# Tuning an antibody Fv against a plant glutaredoxin

The target is a glutaredoxin domain-containing protein from flowering plants (Mesangiospermae).

Target sequence: MDKVIMKLASERAVVVFVRSNCGMCHAVTSLLQGELGVNAAVHELDKDPRGRDMERELSRRLGGAAVPAVFVGGSLVGGTNRVMSLHLAGDLVPMLKNAGALWL

Starting Fv: VH: QVQLVQSGAEVKKPGASVKVSCKASGYTFTSYGMHWVRQAPGQGLEWVGWILPKNGEIFYAQKFRGRVTMTRDTSISTAYMELSRLRSDDTAVYYCARGHGEEDDADDDSHPWGRGTLVTVSS VL: QAVLTQPPSVSGAPGQRVTISCTGSSSNSDSLSFVHWYQQLPGTAPKLLIWENNQRPSGVPDRFSGSKSGTSASLAITGLQAEDEADYYCQSWDSSLDAGVFGGGTQLTVL

In silico complex, binder last:
Amino acid sequence: MDKVIMKLASERAVVVFVRSNCGMCHAVTSLLQGELGVNAAVHELDKDPRGRDMERELSRRLGGAAVPAVFVGGSLVGGTNRVMSLHLAGDLVPMLKNAGALWL
Amino acid sequence: QVQLVQSGAEVKKPGASVKVSCKASGYTFTSYGMHWVRQAPGQGLEWVGWILPKNGEIFYAQKFRGRVTMTRDTSISTAYMELSRLRSDDTAVYYCARGHGEEDDADDDSHPWGRGTLVTVSS
Amino acid sequence: QAVLTQPPSVSGAPGQRVTISCTGSSSNSDSLSFVHWYQQLPGTAPKLLIWENNQRPSGVPDRFSGSKSGTSASLAITGLQAEDEADYYCQSWDSSLDAGVFGGGTQLTVL
């Protein structure tokens, strides 16, 4: 299962795993796409036949809720609280720049 | 529809500065990043830097740090690039280009470029 | 310093397939970051052709495609047409230069 998640997470500069019925997922994708201008790949676990196994693995890595799970440059950044904390601290935008997500 | 209109050609002497403008229309200026890229005559492309018009955050290629300043005026949807202490090898066409943004969709993801501004540095 | 190496020129006949390579040549480069491709027709500004390895903007024909493996990326053009005669540039992020580095460009000639 780790291989599947890492393959999907490495295919775009920013990848977000979500469930379609998740308010915190919408808050994070709105920040990335609406406020920061990132064209993120959004992967809906509830629409993937492997979604339950992926959710279990993501929950283990995050130490809590499995979604949203944000990957930047192929590396797990975190869930809602971590991403919002990085943004408020001014650390999220440099991370996105270094992954090439905020240019052409 | 979407347009990036750049200021006119400039001729400068070594040691001077130049400020190139890029006026955006046909989209929400603050929703997209703006890149600057240059091309010396007969040569390839060189990335200069990037600005996020929403908050003015900038990122300059290491080569140009200390000589380039990128700014914007959101009230007139215009981005600026200023290059100081000009040398003859700064002679190039300077392009602005719109990057990704929140309004990207199937009909508007072309990432338009300005037509370029020729800056000639000679004595 | 990362250098993106492209062949200086490639050629093909109408209807043929051509590929243009883009290779990271730094000794420390174990992988290439996400690659973008641009087309520059004579006398015009560049145009984004492919972004993040294989994403095609709307309005770009599907006979243009991109791929990446390790330190190498490739732009493929099938069904080659006379209007494809242009210069093609790859670009990738280089963290040591804090820059989106361009390859040197490839001149495509349609015979």

The site on the target combines helices and loops from three stretches: S10 to A13, the region from S30 to N39, and the C-terminal region from V93 to L104. It offers charged side chains, such as R12, E35 and K97, and a hydrophobic tail of L102, W103 and L104.

Antibody residues are marked VH or VL, and numbering is sequential along each chain. Each mutant is made from, and compared with, the reference, the best design so far. All structures and outcomes here are computed by a structural model, so they are plausible but untested.

## VL E52→T and VL Q55→D

What happens when two CDR-L2 side chains are shortened?

Prediction: The mutant is far less likely to bind, by the model. In the reference, VL E52 forms a salt bridge with target R12 and a hydrogen bond to the target A13 backbone, while VL Q55 rests against R12. The mutant cannot be placed reliably. Threonine lacks glutamate's charge and reach, but either mutation could be responsible.

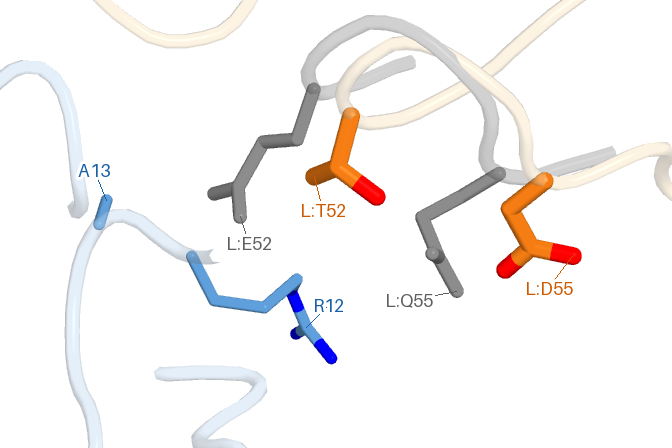
VL E52→T and VL Q55→D overlaid on the reference pose, with old side chains gray, new ones orange, and target R12 and A13 blue. These views use one predicted model apiece and draw its polar contacts as dashes; some don't hold up in repeat predictions, and the text doesn't count them.

## VH I58→T and VH H100→G

How does the Fv respond to a polar residue in CDR-H2 and a glycine in CDR-H3?

Prediction: Predicted binding is reduced. In the reference, VH I58 hydrogen-bonds through its backbone to target K97, and VH H100 lies against target N39. Threonine could in principle keep a backbone bond, but the mutant's pose is too uncertain to tell.

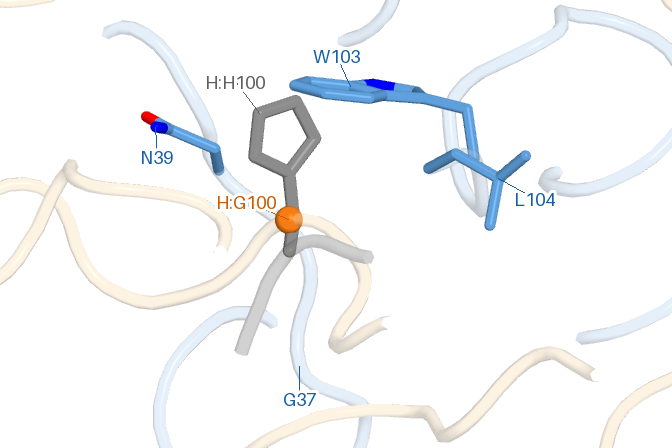
VH H100→G near target G37, N39, W103 and L104.

## VH H100→G

What does the glycine do alone?

Prediction: Predicted binding is essentially unchanged. The contact with target N39 gives way to glancing ones with G37, V38 and W103, while VH W113 gains contact with target L104. The histidine seems dispensable here, which points to VH I58→T, or the combination, for the previous loss. The starting Fv remains the reference.

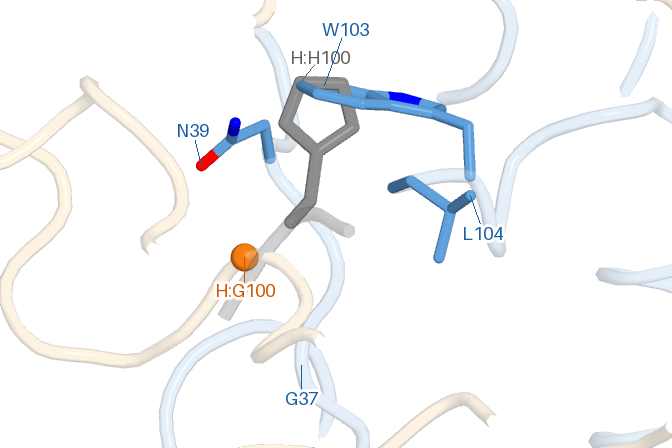
VH H100→G with target G37, N39, W103 and L104.

## VH H111→Q

Does glutamine suit this CDR-H3 position beside the target's tail?

Prediction: Predicted affinity increases, and this mutant becomes the reference. Both histidine and glutamine contact target L104, and VH E102 loses its contact with target G34. A flexible amide may fit more easily than a ring, but the contacts do not explain the gain.

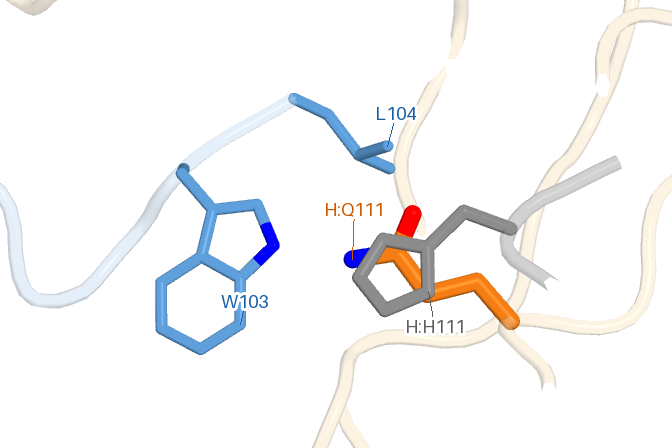
VH H111→Q beside target W103 and L104.

## VH L52→I

Does it matter where this CDR-H2 side chain branches?

Prediction: By the model, the mutant is less likely to bind. Leucine touches target L36, whereas isoleucine touches target V93 instead. Since both are hydrophobic and equal in size, shape probably makes the difference.

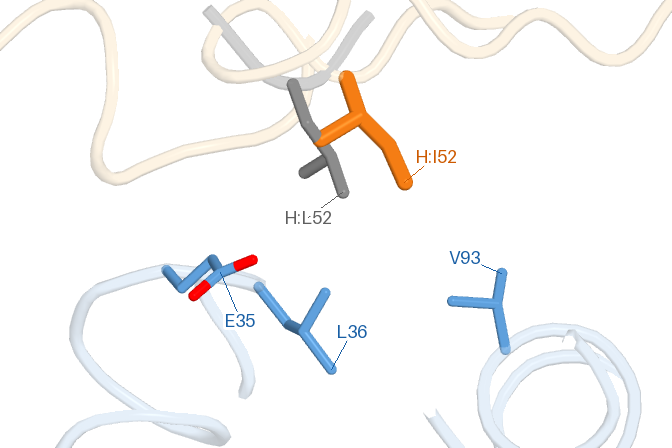
VH L52→I among target E35, L36 and V93.

## VH N55→R and VL S95→N

What follows from a positive charge in CDR-H2 and an amide in CDR-L3?

Prediction: Predicted binding is improved, and both mutations carry forward. VH N55 has no steady partner, but the longer arginine forms a salt bridge with target E35. VL S95 only grazes target N98, whereas asparagine sits against it and hydrogen-bonds to its backbone. Either or both could supply the gain.

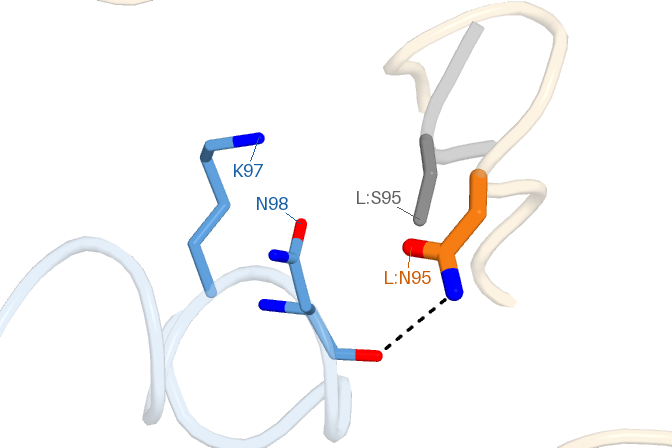
VL S95→N beside target K97 and N98.

## VH G101→S and VL W51→L

What if CDR-H3 gains a hydroxyl while a VL framework tryptophan shrinks?

Prediction: Predicted affinity decreases sharply. VH position 101 only brushes target N39 with either residue. VL W51 spans target R12, N39 and L104, while leucine contacts W103 instead. VH H35 also loses its hydrogen bond to the target W103 backbone. These losses plausibly outweigh the gains, which include a salt bridge from VH E102 to target R12.

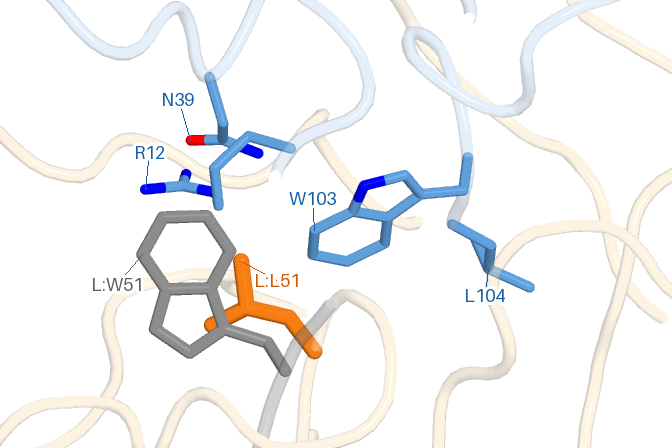
VL W51→L among target R12, N39, W103 and L104.

## VH G99→W and VL E52→H

How do aromatic rings fare at these CDR-H3 and CDR-L2 positions?

Prediction: Binding becomes much less likely in the model, which finds no dependable arrangement. VH G99 lies just within reach of target L104, where tryptophan may not fit. A mostly neutral histidine at VL 52 would also be a poor salt-bridge partner for target R12.

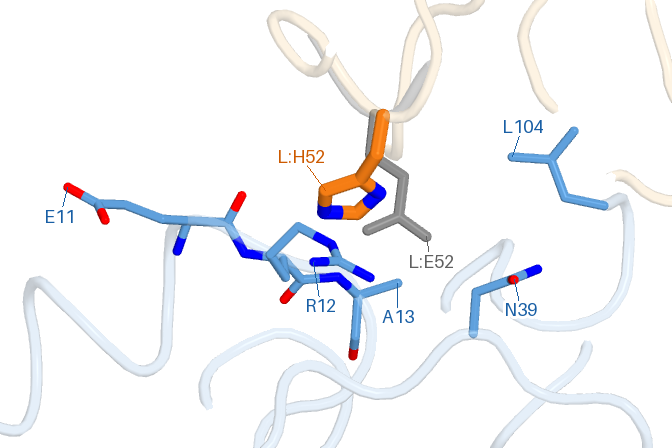
VL E52→H overlaid on the reference pose, near target E11, R12, A13 and N39.

## VH H100→P and VL G100→H

What comes of proline in CDR-H3 together with histidine in CDR-L3?

Prediction: Predicted binding is greatly reduced. In the reference, VH H100 touches target L104 and hydrogen-bonds through its backbone to target N39, while VL G100 skims target W103. Proline may distort that backbone and histidine may crowd the tail, though no reliable pose is available to check.

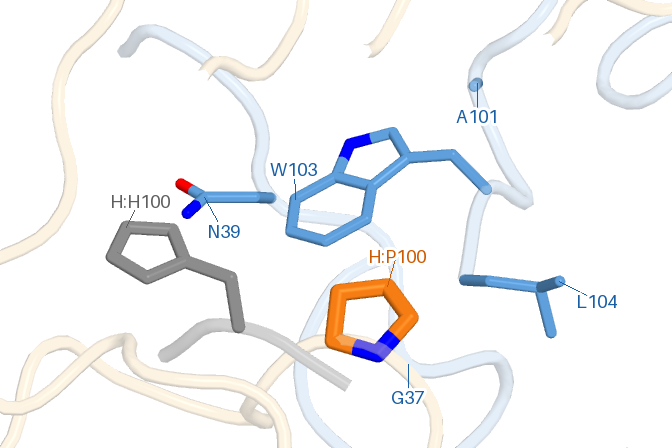
VH H100→P near target G37, N39, W103 and L104.

## VH H100→L and VL E52→R

What about leucine in CDR-H3 with a charge reversal in CDR-L2?

Prediction: There is a large decrease in predicted affinity, and the complex is poorly defined. Arginine at VL 52 would face target R12 with a like charge, replacing a salt bridge with probable repulsion. The leucine's effect near target N39 and L104 cannot be separated out.

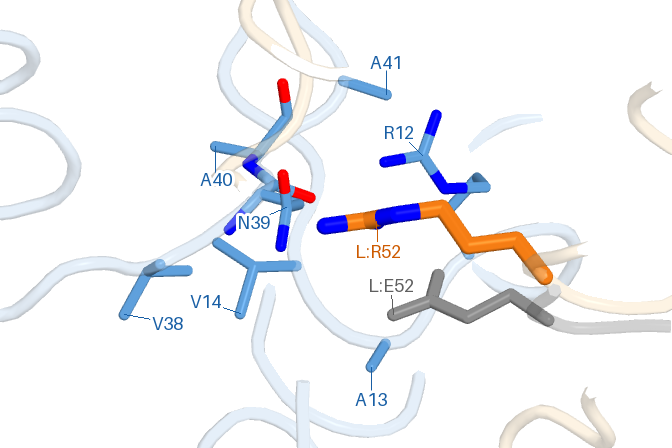
VL E52→R overlaid on the reference pose, near target R12, A13, V38 and N39.

## VH W50→P

What happens when proline replaces a bulky CDR-H2 tryptophan?

Prediction: The mutant is more likely to bind, by the model, and becomes the reference. Tryptophan contacts target L102, while proline has no steady partner. However, nearby VH P53 now settles against target G34, E35 and L36. The loop may be reseating, which seems to outweigh the lost hydrogen bonds from VH H100 to target N39 and from VL N95 to target N98.

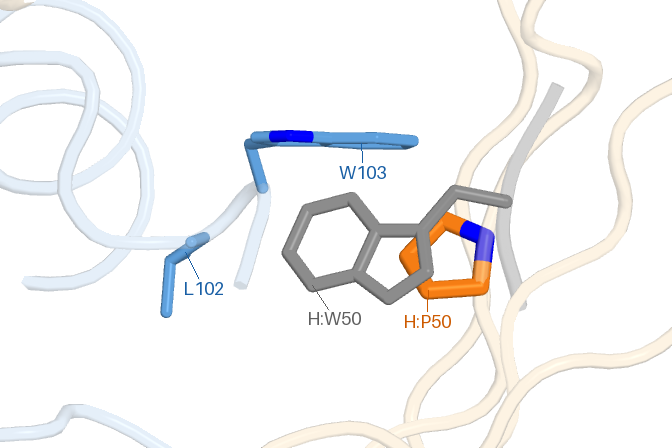
VH W50→P beside target L102 and W103.

## VL F34→Y and VL E52→Q

How do conservative mutations in CDR-L1 and CDR-L2 combine?

Prediction: Predicted affinity decreases steeply. Tyrosine adds hydrogen bonds to the target backbone at S10 and R12 but loses contact with E11. Glutamine keeps the bond to the target A13 backbone but cannot form the R12 salt bridge. The missing charge is a plausible cause, though this pair does not isolate it.

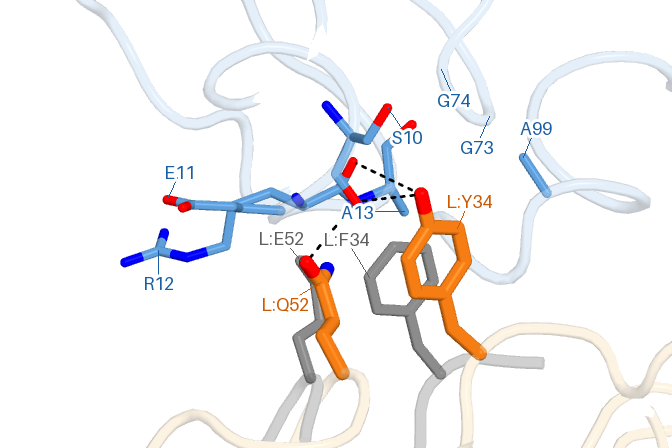
VL F34→Y and VL E52→Q near target S10, E11, R12 and A13.

## VH R55→S

Can a small polar residue serve at this CDR-H2 position?

Prediction: Predicted binding is reduced. Serine hardly reaches target E35, so that salt bridge disappears. Contacts shift elsewhere too, including a new bridge from VH E102 to target R12, but the result suggests that arginine's length and charge contribute.

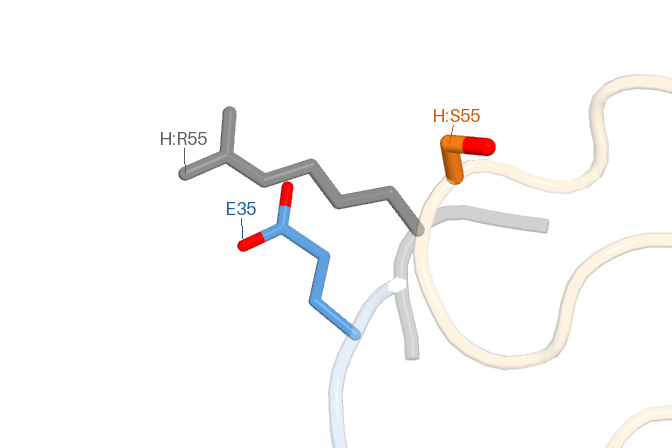
VH R55→S beside target E35.

## VH H35→F and VL W93→L

What do purely hydrophobic side chains do at these CDR-H1 and CDR-L3 positions?

Prediction: The model makes this mutant far less likely to bind. Phenylalanine contacts target L102, W103 and L104 but lacks histidine's hydrogen bond to the W103 backbone. Leucine touches target N98, giving up tryptophan's contacts with K97 and G100 and its bond to the K97 backbone. Both mutations remove a ring NH donor, and either loss may matter.

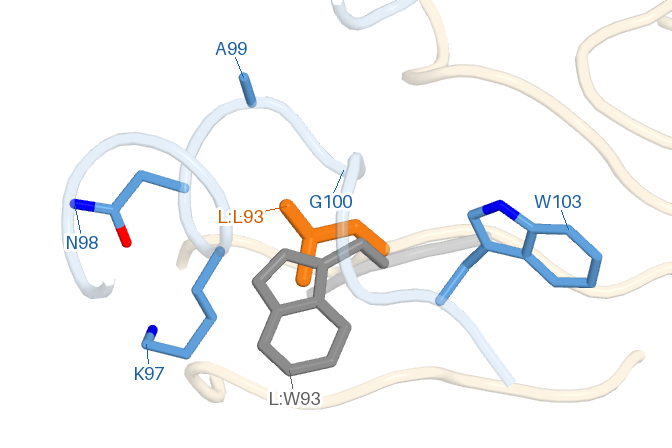
VL W93→L near target K97, N98, G100 and W103.

## VL E52→Q

How does the glutamine fare without the accompanying tyrosine?

Prediction: Predicted binding is strongly reduced. Glutamine still touches target R12 and bonds to the A13 backbone, but the salt bridge is gone. Among other shifts, VH H35 loses its bond to target W103. Because glutamine and glutamate are so similar in shape, the negative charge appears to be what counts.

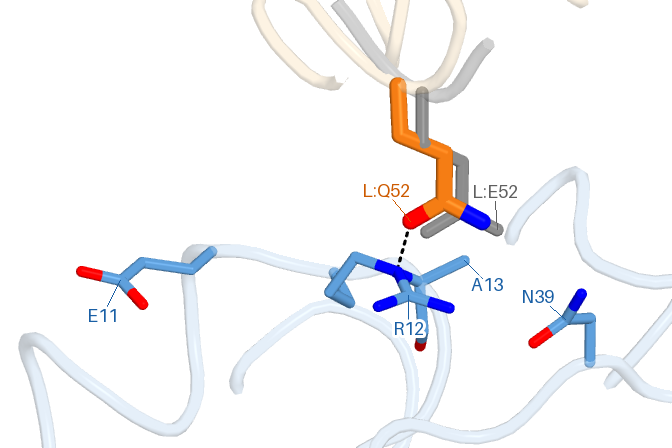
VL E52→Q near target E11, R12, A13 and N39.

## VL N95→Y

Does an aromatic ring suit this CDR-L3 position?

Prediction: Predicted affinity decreases markedly. Tyrosine keeps the contact with target N98 and even adds a hydrogen bond to its backbone, so local contacts do not explain the drop. VH P53 and VH E102 both lose touch with target G34, hinting that the added bulk shifts the Fv.

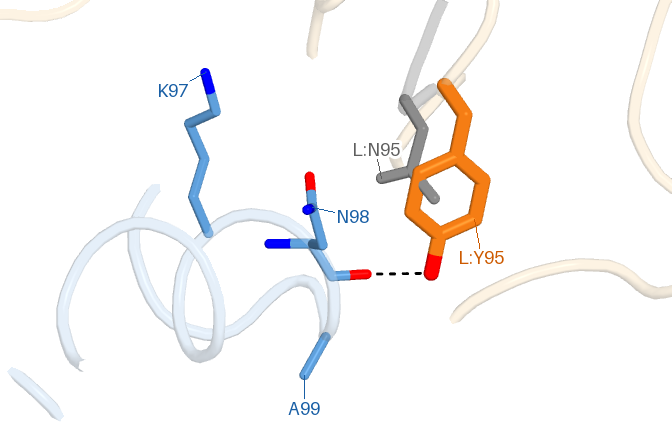
VL N95→Y beside target K97, N98 and A99.

## VL E52→R and VL Q91→W

What if the CDR-L2 charge reversal comes with a larger CDR-L3 residue?

Prediction: Binding is far less likely by the model, which cannot settle on a pose. Arginine cannot keep the salt bridge to target R12. VL Q91 only lightly touches target W103, but that need not mean there is room for tryptophan.

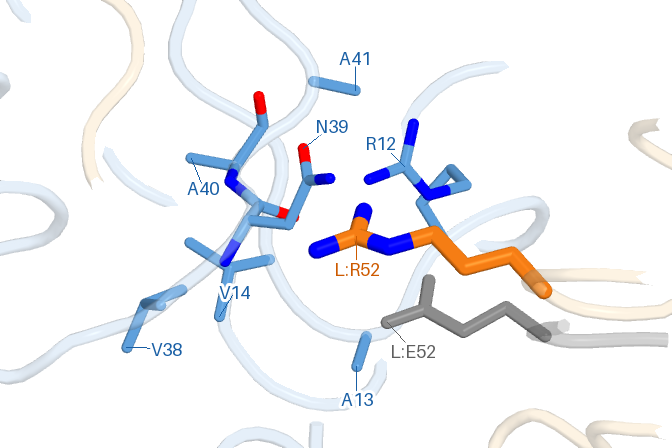
VL E52→R overlaid on the reference pose, with target R12, A13, V38 and N39.

## VL F34→G

What happens when this CDR-L1 side chain is removed?

Prediction: Predicted binding is greatly reduced, with no trustworthy placement of the mutant. Phenylalanine covers target E11, R12 and A13. Glycine offers no such surface and may also loosen the loop.

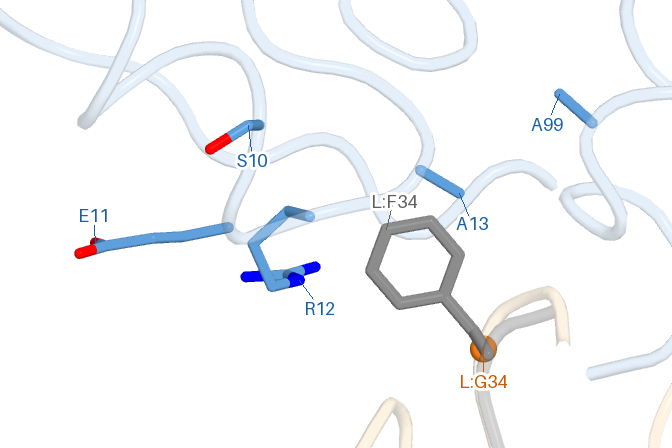
VL F34→G overlaid on the reference pose, near target S10, E11, R12 and A13.

## What this target wants from a binder

The best design carries VH W50→P, VH N55→R, VH H111→Q and VL S95→N. By the model, it is far more likely to bind than the starting Fv, and its interface is predicted with confidence.

Final Fv: VH: QVQLVQSGAEVKKPGASVKVSCKASGYTFTSYGMHWVRQAPGQGLEWVGPILPKRGEIFYAQKFRGRVTMTRDTSISTAYMELSRLRSDDTAVYYCARGHGEEDDADDDSQPWGRGTLVTVSS VL: QAVLTQPPSVSGAPGQRVTISCTGSSSNSDSLSFVHWYQQLPGTAPKLLIWENNQRPSGVPDRFSGSKSGTSASLAITGLQAEDEADYYCQSWDNSLDAGVFGGGTQLTVL

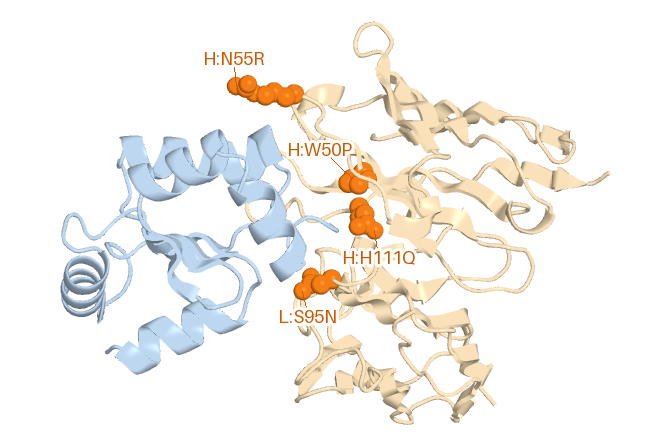
The final complex, with the target pale blue, the Fv pale orange and side chains that differ from the start as orange spheres.

Most clearly, the predictions favor a negative charge at VL 52 facing target R12, flanked by aromatic rings at VL 34 and probably VL 51. They also favor a long, positive side chain at VH 55 for target E35, with leucine at VH 52 and proline at VH 50 in the same loop.

Along the target's C-terminal region, they favor amides at VH 111 and VL 95. VH H35 and VL W93, which hydrogen-bond to the target backbone, also look worth keeping, though they are only mutated together.

The predictions argue against neutralizing or reversing the charge at VL 52, removing the ring at VL 34, or placing a bulky tyrosine at VL 95, even when new hydrogen bonds appear.